The target was the histidine-containing phosphotransfer protein from rosids.

Target sequence: MATQASLDQQLLEIINYMEQEGIVDHHFKIVRSLKEATSPFFFAELIPTYCSDARLIIKELTNSLGQNNIDYNQLDNLCLKLKGGTSCLGACRMANACAEFRHAIDEKSKDGCVTMLNTIKEEFLVLQDNLDNILELEKRIISHVSKDS

Starting binder sequence: MSERFKRIAAIMAIELIERIEKGEMEPTDDVIELIEIPHDVVFPPADEEERKKLEKIKRELVERLRQ

Here is the predicted structure of the unmutated complex.
Amino acid sequence: MATQASLDQQLLEIINYMEQEGIVDHHFKIVRSLKEATSPFFFAELIPTYCSDARLIIKELTNSLGQNNIDYNQLDNLCLKLKGGTSCLGACRMANACAEFRHAIDEKSKDGCVTMLNTIKEEFLVLQDNLDNILELEKRIISHVSKDS
Amino acid sequence: MSERFKRIAAIMAIELIERIEKGEMEPTDDVIELIEIPHDVVFPPADEEERKKLEKIKRELVERLRQ
Repeated sequence: MATQASLDQQLLEIINYMEQEGIVDHHFKIVRSLKEATSPFFFAELIPTYCSDARLIIKELTNSLGQNNIDYNQLDNLCLKLKGGTSCLGACRMANACAEFRHAIDEKSKDGCVTMLNTIKEEFLVLQDNLDNILELEKRIISHVSKDS
Repeated sequence: MSERFKRIAAIMAIELIERIEKGEMEPTDDVIELIEIPHDVVFPPADEEERKKLEKIKRELVERLRQ
């Protein structure tokens, strides 16, 4: 159908943009392809679950870094969780920022942690905006397929 | 990460392994990384001894998948 083909093309254009900008790598397409063997809703469930979890972790990092006595072990645990989830999507640019945050933790550099947390926040906003657009298209594609079957 | 995310990640890893074993997917470094990330993030080893055991198991799995 022309409408479904248009949705598929729009989604592909967003993914290609994200890959061109380095926001994601080719892991992202591999992850989306898993819907074909698992569930048509696999990718549509993954995106909001990741965004909700990532937002909470970033809030916890912000709160932890704002304490009078910084618990670098807590920061590292939170960052590991964020980096792992981010890497599962292939969001390599944000994952790299998480790795730099961990480097600042290893040095126990508060200034380094503040700088890299700001970078993580900026990268998350960019990633989330793109993921929101992809989710909207993915939901429409799923709805189209369900009506045709 | 939430329990919901951990379940999704586990399903991803299982499906990727199955596709490789059926010959439907190449065990490239990127695919192997997607299999390994859920394991390490969801179930981090408790101590160095456990970490070494898990690394050995992962290495053996990777070698088998790349046959």

All structures and binding effects described here were predicted by computation, and none was measured in the laboratory.

## Variant 1

Following Arg19Met + Asp30Asn + Ile37Leu, the complex was predicted to be far less stable than with the starting binder, which served as the reference. No reliable binding mode emerged. In the reference, Arg19 on binder helix 1 hydrogen-bonded to target Ser33. On helix 2, Asp30 hydrogen-bonded to target His26 and His27, and Ile37 lay against target Ser87 and Cys88. Methionine could not supply arginine's hydrogen bonds, but no one replacement could be singled out.

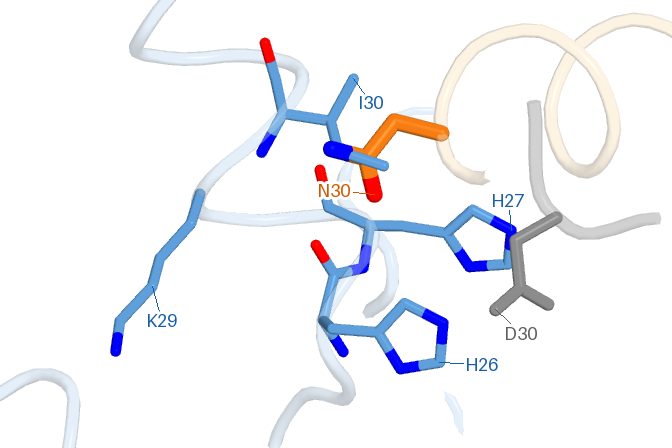
Asp30Asn overlaid on the reference pose near target His26, His27 and Ile30, with the old side chain gray, the new one orange and target residues blue. Only one of the repeated predictions is pictured each time, with dashes for its possible hydrogen bonds; the discussion ignores those that don't recur across predictions.

## Variant 2

Predicted binding after Met1Tyr + Phe5Val + Ile8Lys deteriorated sharply, leaving the binder's position uncertain. The N-terminal Met1 had touched target Asp53, Lys81 and Gly85. On helix 1, Phe5 had covered target Leu46, Thr49, Tyr50, Gly85 and Cys88, while Ile8 met target Phe42, Glu45, Leu46 and Thr49. Shrinking the aromatic residue and charging its neighbor probably disrupted this largely hydrophobic patch.

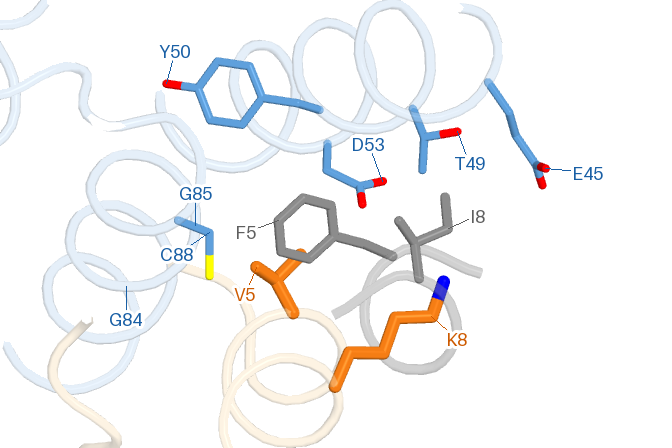
Phe5Val + Ile8Lys overlaid on the reference pose, with target Glu45, Thr49, Tyr50 and Cys88.

## Variant 3

Met12Lys was expected to make binding much weaker, and the variant could not be placed reliably. Met12, in the middle of helix 1, had rested against target Val31, Leu34 and Cys88. Lysine is similarly long and flexible, so the likely problem was its charge, which is costly to bury among nonpolar groups.

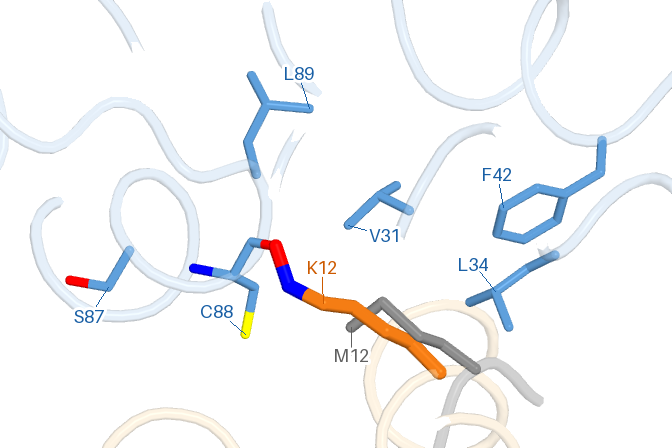
Met12Lys beside target Val31, Leu34, Phe42 and Cys88.

## Variant 4

With Ile11Val + Ile37Asn + Val41Ala, the modelled complex was less stable. Val11 still reached target Thr38, and Ala41 on helix 2 still met target Gly84, but Asn37 lost the contacts with target Ser87 and Cys88. Binder Met1 also left target Lys81, and binder Leu34 left target Ile30. Smaller or more polar side chains plausibly loosened the fit.

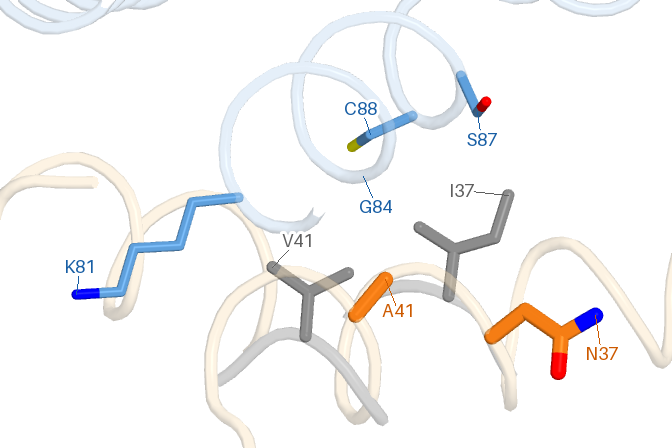
Val41Ala + Ile37Asn near target Gly84, Ser87 and Cys88.

## Variant 5

Computed binding after Arg4Glu remained comparable, and the reference was retained. Arg4, early in helix 1, had formed a salt bridge with target Glu45 and touched target Thr49. Glu4 kept only the threonine contact. Tolerance of this charge reversal suggested that the salt bridge contributed little, perhaps because water competed for both partners.

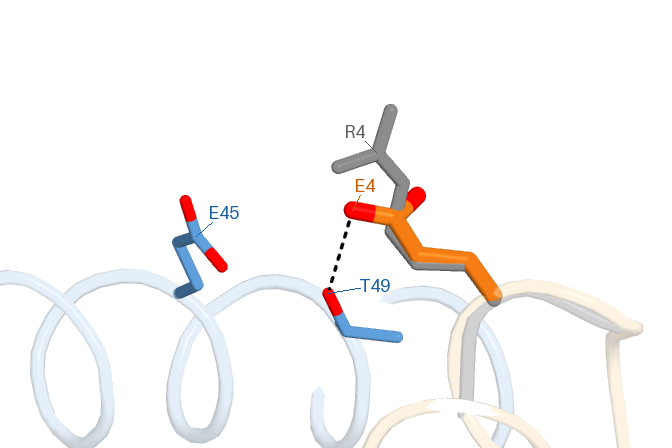
Arg4Glu with target Glu45 and Thr49.

## Variant 6

The predictions indicated that Leu16Pro + Val41Arg made binding far weaker, with no dependable arrangement of the two chains. Leu16 had contacted target Leu34, and Val41 had sat against target Gly84. Proline could have distorted helix 1, while a long, charged arginine may have fitted poorly where helix 2 approached the target closely. Either could account for the loss.

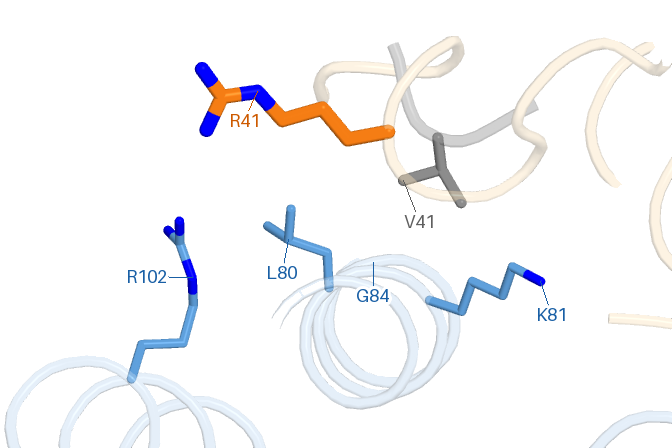
Val41Arg among target Leu80, Lys81, Gly84 and Arg102.

## Variant 7

Following Ile8Thr + Met12Gln + Arg19Lys, predicted stability fell steeply and the binding mode was unresolved. Ile8 and Met12 had presented nonpolar surface to target Phe42, Leu46, Val31 and Leu34, and both became polar. Lys19 preserved the charge but lacked the guanidinium group of the arginine that had bonded to target Ser33. The loss of hydrophobic character was a plausible cause, consistent with Met12Lys.

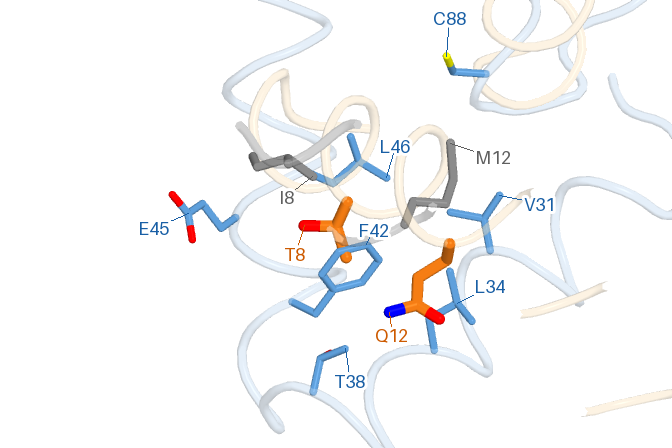
Met12Gln + Ile8Thr overlaid on the reference pose, with target Val31, Leu34, Phe42 and Leu46.

## Variant 8

Modelled binding after Arg4His + Glu15Ile + Met25Leu deteriorated greatly, and no trustworthy pose was obtained. Arg4 had paired with target Glu45, Glu15 on helix 1 had lain across target Leu34, Ala37 and Thr38, and the loop residue Met25 had only grazed target Ile30. Since position 4 had tolerated glutamate, the branched isoleucine at 15 was a possible culprit, although the contacts did not settle this.

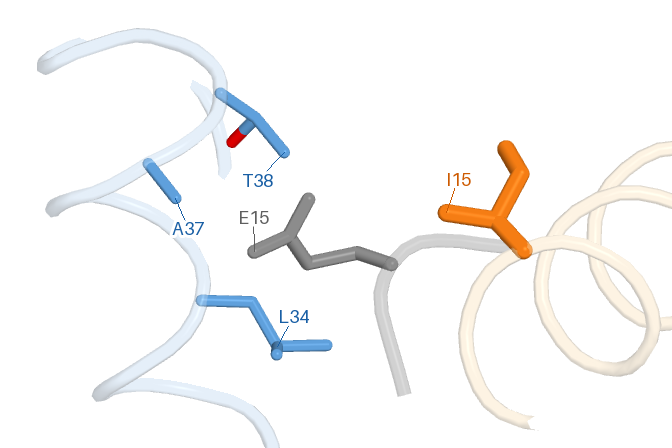
Glu15Ile overlaid on the reference pose beside target Leu34, Ala37 and Thr38.

## Variant 9

There was reason from the predictions to expect that Met12Ile + Ala13Met made binding stronger, and this variant became the reference. Ile12 kept the contacts with target Val31, Leu34 and Cys88 and added target Phe42. Position 13, also on helix 1, had no persistent target contact before or after.

The pose shifted, bringing binder Met1 to target Ile57, Ile11 to target Phe42 and Arg19 to target Ile30. Met1 lost target Lys81 and Gly85, and Phe5 lost target Cys88. Isoleucine may have suited the hydrophobic surface better, but an indirect effect of Met13 could not be excluded.

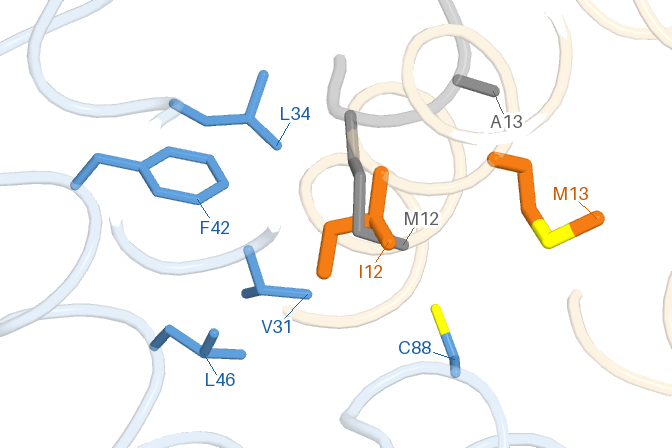
Met12Ile + Ala13Met with target Val31, Leu34, Phe42 and Cys88.

## Variant 10

After Ser2Asn + Ile11Leu, the complex was computed to be much less stable than the new reference and had no well-defined geometry. Ser2, just before helix 1, had hydrogen-bonded to target Asp53 through both its backbone and its side chain. Ile11 had touched target Leu34 and Phe42. Because leucine preserved the hydrophobic character, disturbance of the serine's short-range bonds seemed the likelier cause, though it was not tested alone.

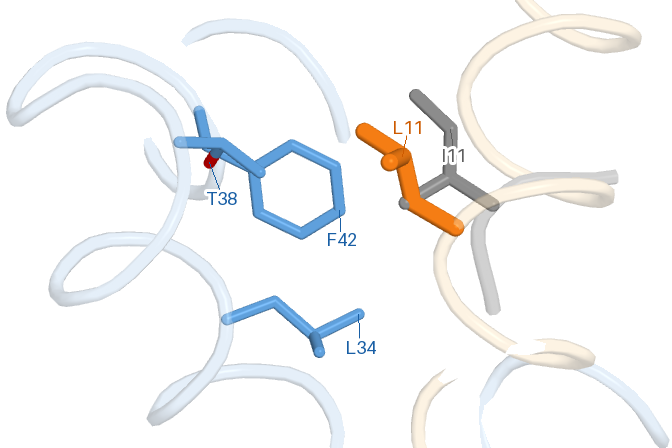
Ile11Leu near target Leu34, Thr38 and Phe42.

## Variant 11

Predicted binding after Arg4His + Ile12Val + Met25Ile deteriorated severely, and the binder's placement became unreliable. In the reference, Arg4 paired with target Glu45, Met25 touched target His27, and Ile12 contacted target Val31, Leu34, Phe42 and Cys88. Valine may have been too short to fill that site. However, both Arg4His and a replacement of Met25 had also occurred in variant 8, so the cause remained open.

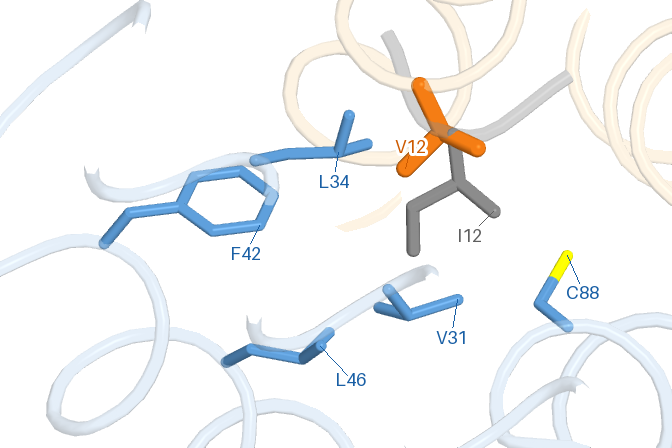
Ile12Val among target Val31, Leu34, Phe42 and Cys88.

## Variant 12

Arg4Leu + Arg19Met + Phe43Leu was expected to weaken binding greatly, and yielded no credible docked arrangement. Arg4 had contacted target Glu45 and Thr49, Arg19 had touched target Ile30, and Phe43, in the loop after helix 2, had covered target Gly84, Gly85 and Cys88. A flat ring can lie close against glycines, which leucine may have done less well. Arg19Met, shared with variant 1, was another candidate.

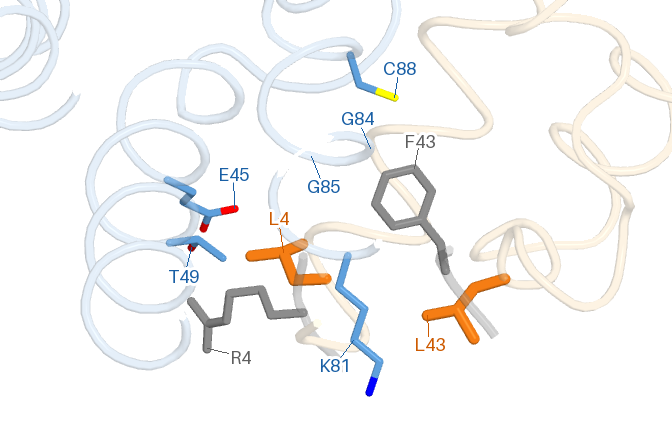
Arg4Leu + Phe43Leu with target Glu45, Thr49, Gly84, Gly85 and Cys88.

## Variant 13

Following Ala9Leu + Ile11Asp + Ile37Phe, the predicted complex was more stable, and all three replacements entered the reference. On helix 1, Leu9 made firm contact with target Cys88, which alanine had only brushed, while Asp11 gave up target Leu34 and Phe42. Phe37 lay against target Ser87 and Cys88, whereas Ile37 in the previous reference had met target Leu80.

The pose moved again. Binder Met1 gained target Lys81, Ile8 gained target Thr49, and Glu15 exchanged target Leu34 for Thr38, while Ile12 lost target Val31 and Cys88. Fuller coverage around target Cys88 may have helped, but the individual effects were not separated.

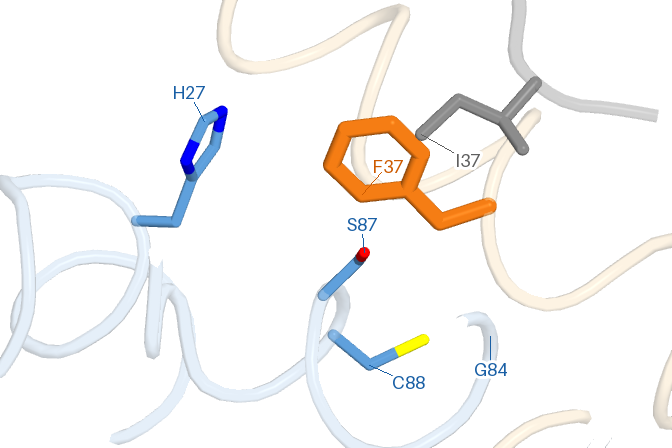
Ile37Phe near target Gly84, Ser87 and Cys88, with the previous binder overlaid on the new pose.

## Variant 14

Computed binding after Pro38Met improved greatly, and the replacement was carried forward. Both residues, on helix 2, contacted target Cys88. Elsewhere, binder Met1 traded target Ile57 for Tyr50 and Gly85, Glu15 regained target Leu34, and Phe37 lost target Cys88. These modest changes did not fully explain so large a gain. Methionine may have molded better to the nonpolar surface, and its backbone amide, able to donate a hydrogen bond unlike proline's, may have steadied the helix.

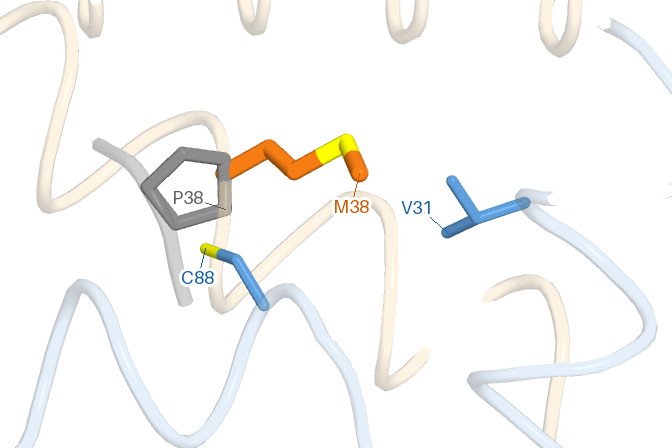
Pro38Met beside target Val31 and Cys88.

## Variant 15

Leu9Ala + Phe37Ile + Arg59Lys was expected to make binding neither stronger nor weaker, so the reference stood. Ala9 lost target Cys88, but Ile37 reached it while keeping target Ser87, and binder Phe5 also gained it. Position 59, on helix 3, had no lasting target contact with either residue. Binder Val31 lost target Ile30, and Glu33 lost its hydrogen bond to target His27. With Met38 present, the larger residues at 9 and 37 appeared dispensable, perhaps because neighbors covered the same surface.

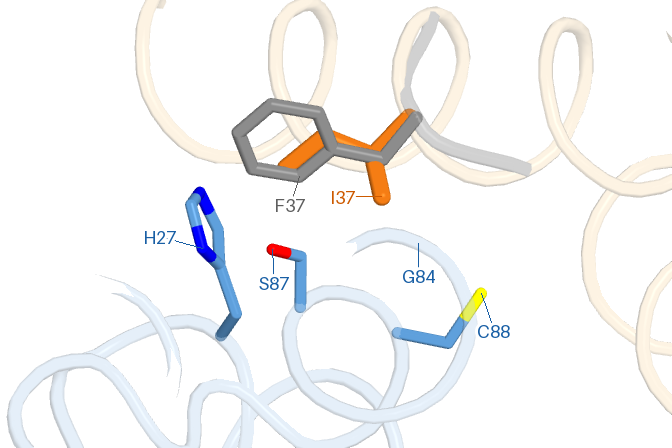
Phe37Ile with target His27, Gly84, Ser87 and Cys88.

## Variant 16

Following Asp30Ser, the modelled complex was about equally stable, and the replacement was not adopted. Ser30 hydrogen-bonded to target His26, which the aspartate had merely touched in this reference, and the backbone bond to target His27 persisted. Binder Val31 lost contact with target Ile30. A negative charge therefore seemed unnecessary at the start of helix 2.

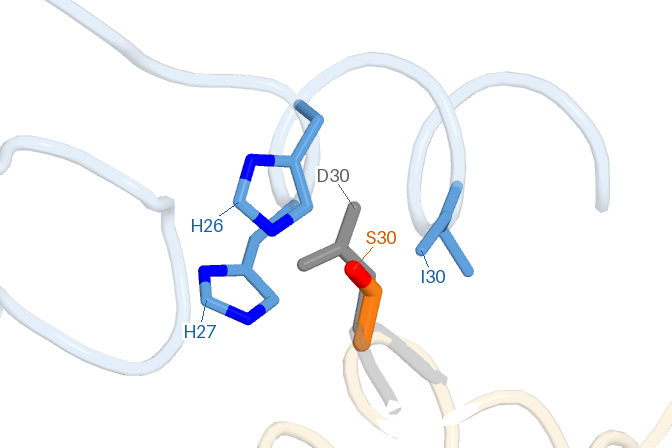
Asp30Ser near target His26, His27 and Ile30.

## Variant 17

Predicted binding after Arg4Gln remained comparable, leaving the reference unchanged. Gln4 lost the salt bridge to target Glu45 but touched and hydrogen-bonded to target Thr49. As with Arg4Glu, the result suggested that this position did not need a positive charge.

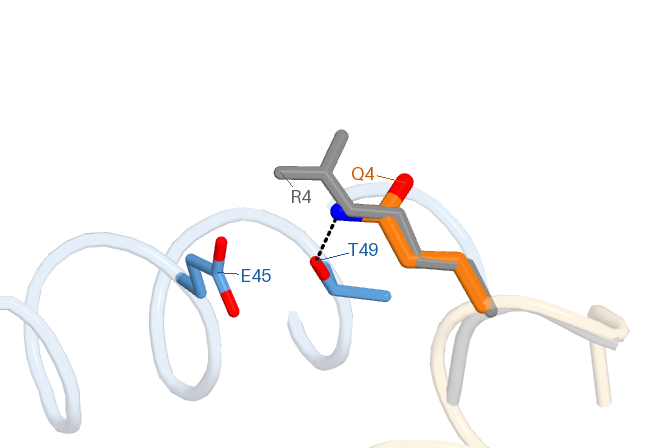
Arg4Gln with target Glu45 and Thr49.

## Final design and target preferences

The best design was variant 14, carrying Ala9Leu + Ile11Asp + Met12Ile + Ala13Met + Ile37Phe + Pro38Met. It was predicted to bind far better than the starting binder, with a confidently modelled interface.

Final binder sequence: MSERFKRILADIMIELIERIEKGEMEPTDDVIELIEFMHDVVFPPADEEERKKLEKIKRELVERLRQ

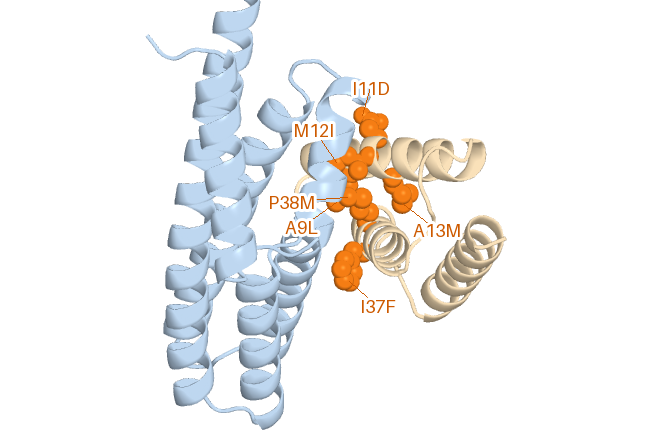
The final complex, with the target pale blue, the binder pale orange and side chains differing from the start as orange spheres.

The predictions favored a hydrophobic face formed by binder helices 1 and 2. On helix 1, Phe5, Ile8 and Ile12 covered target Phe42, Leu46, Thr49 and Tyr50, and Leu16 met target Leu34. On helix 2, binder Leu34, Met38 and Val41 gathered around target Cys88. Methionine in place of proline at 38 was the only gain traced to a single replacement. Position 37 accepted phenylalanine or isoleucine against target Ser87, whereas asparagine lost that contact.

Around this core, the models favored keeping the hydrogen bonds from Ser2 to target Asp53 and from the backbone of residue 30 to target His27. Position 4 accepted arginine, glutamate or glutamine, position 30 accepted aspartate or serine, and position 11 did not need to be hydrophobic.

The clearest feature to avoid was a lysine charge at position 12. On evidence from combined replacements only, the predictions also disfavored polar residues at 8 and 12, smaller side chains at 5, 12 and 43, proline at 16, arginine at 41, and replacement of Ser2, Glu15 or Arg19.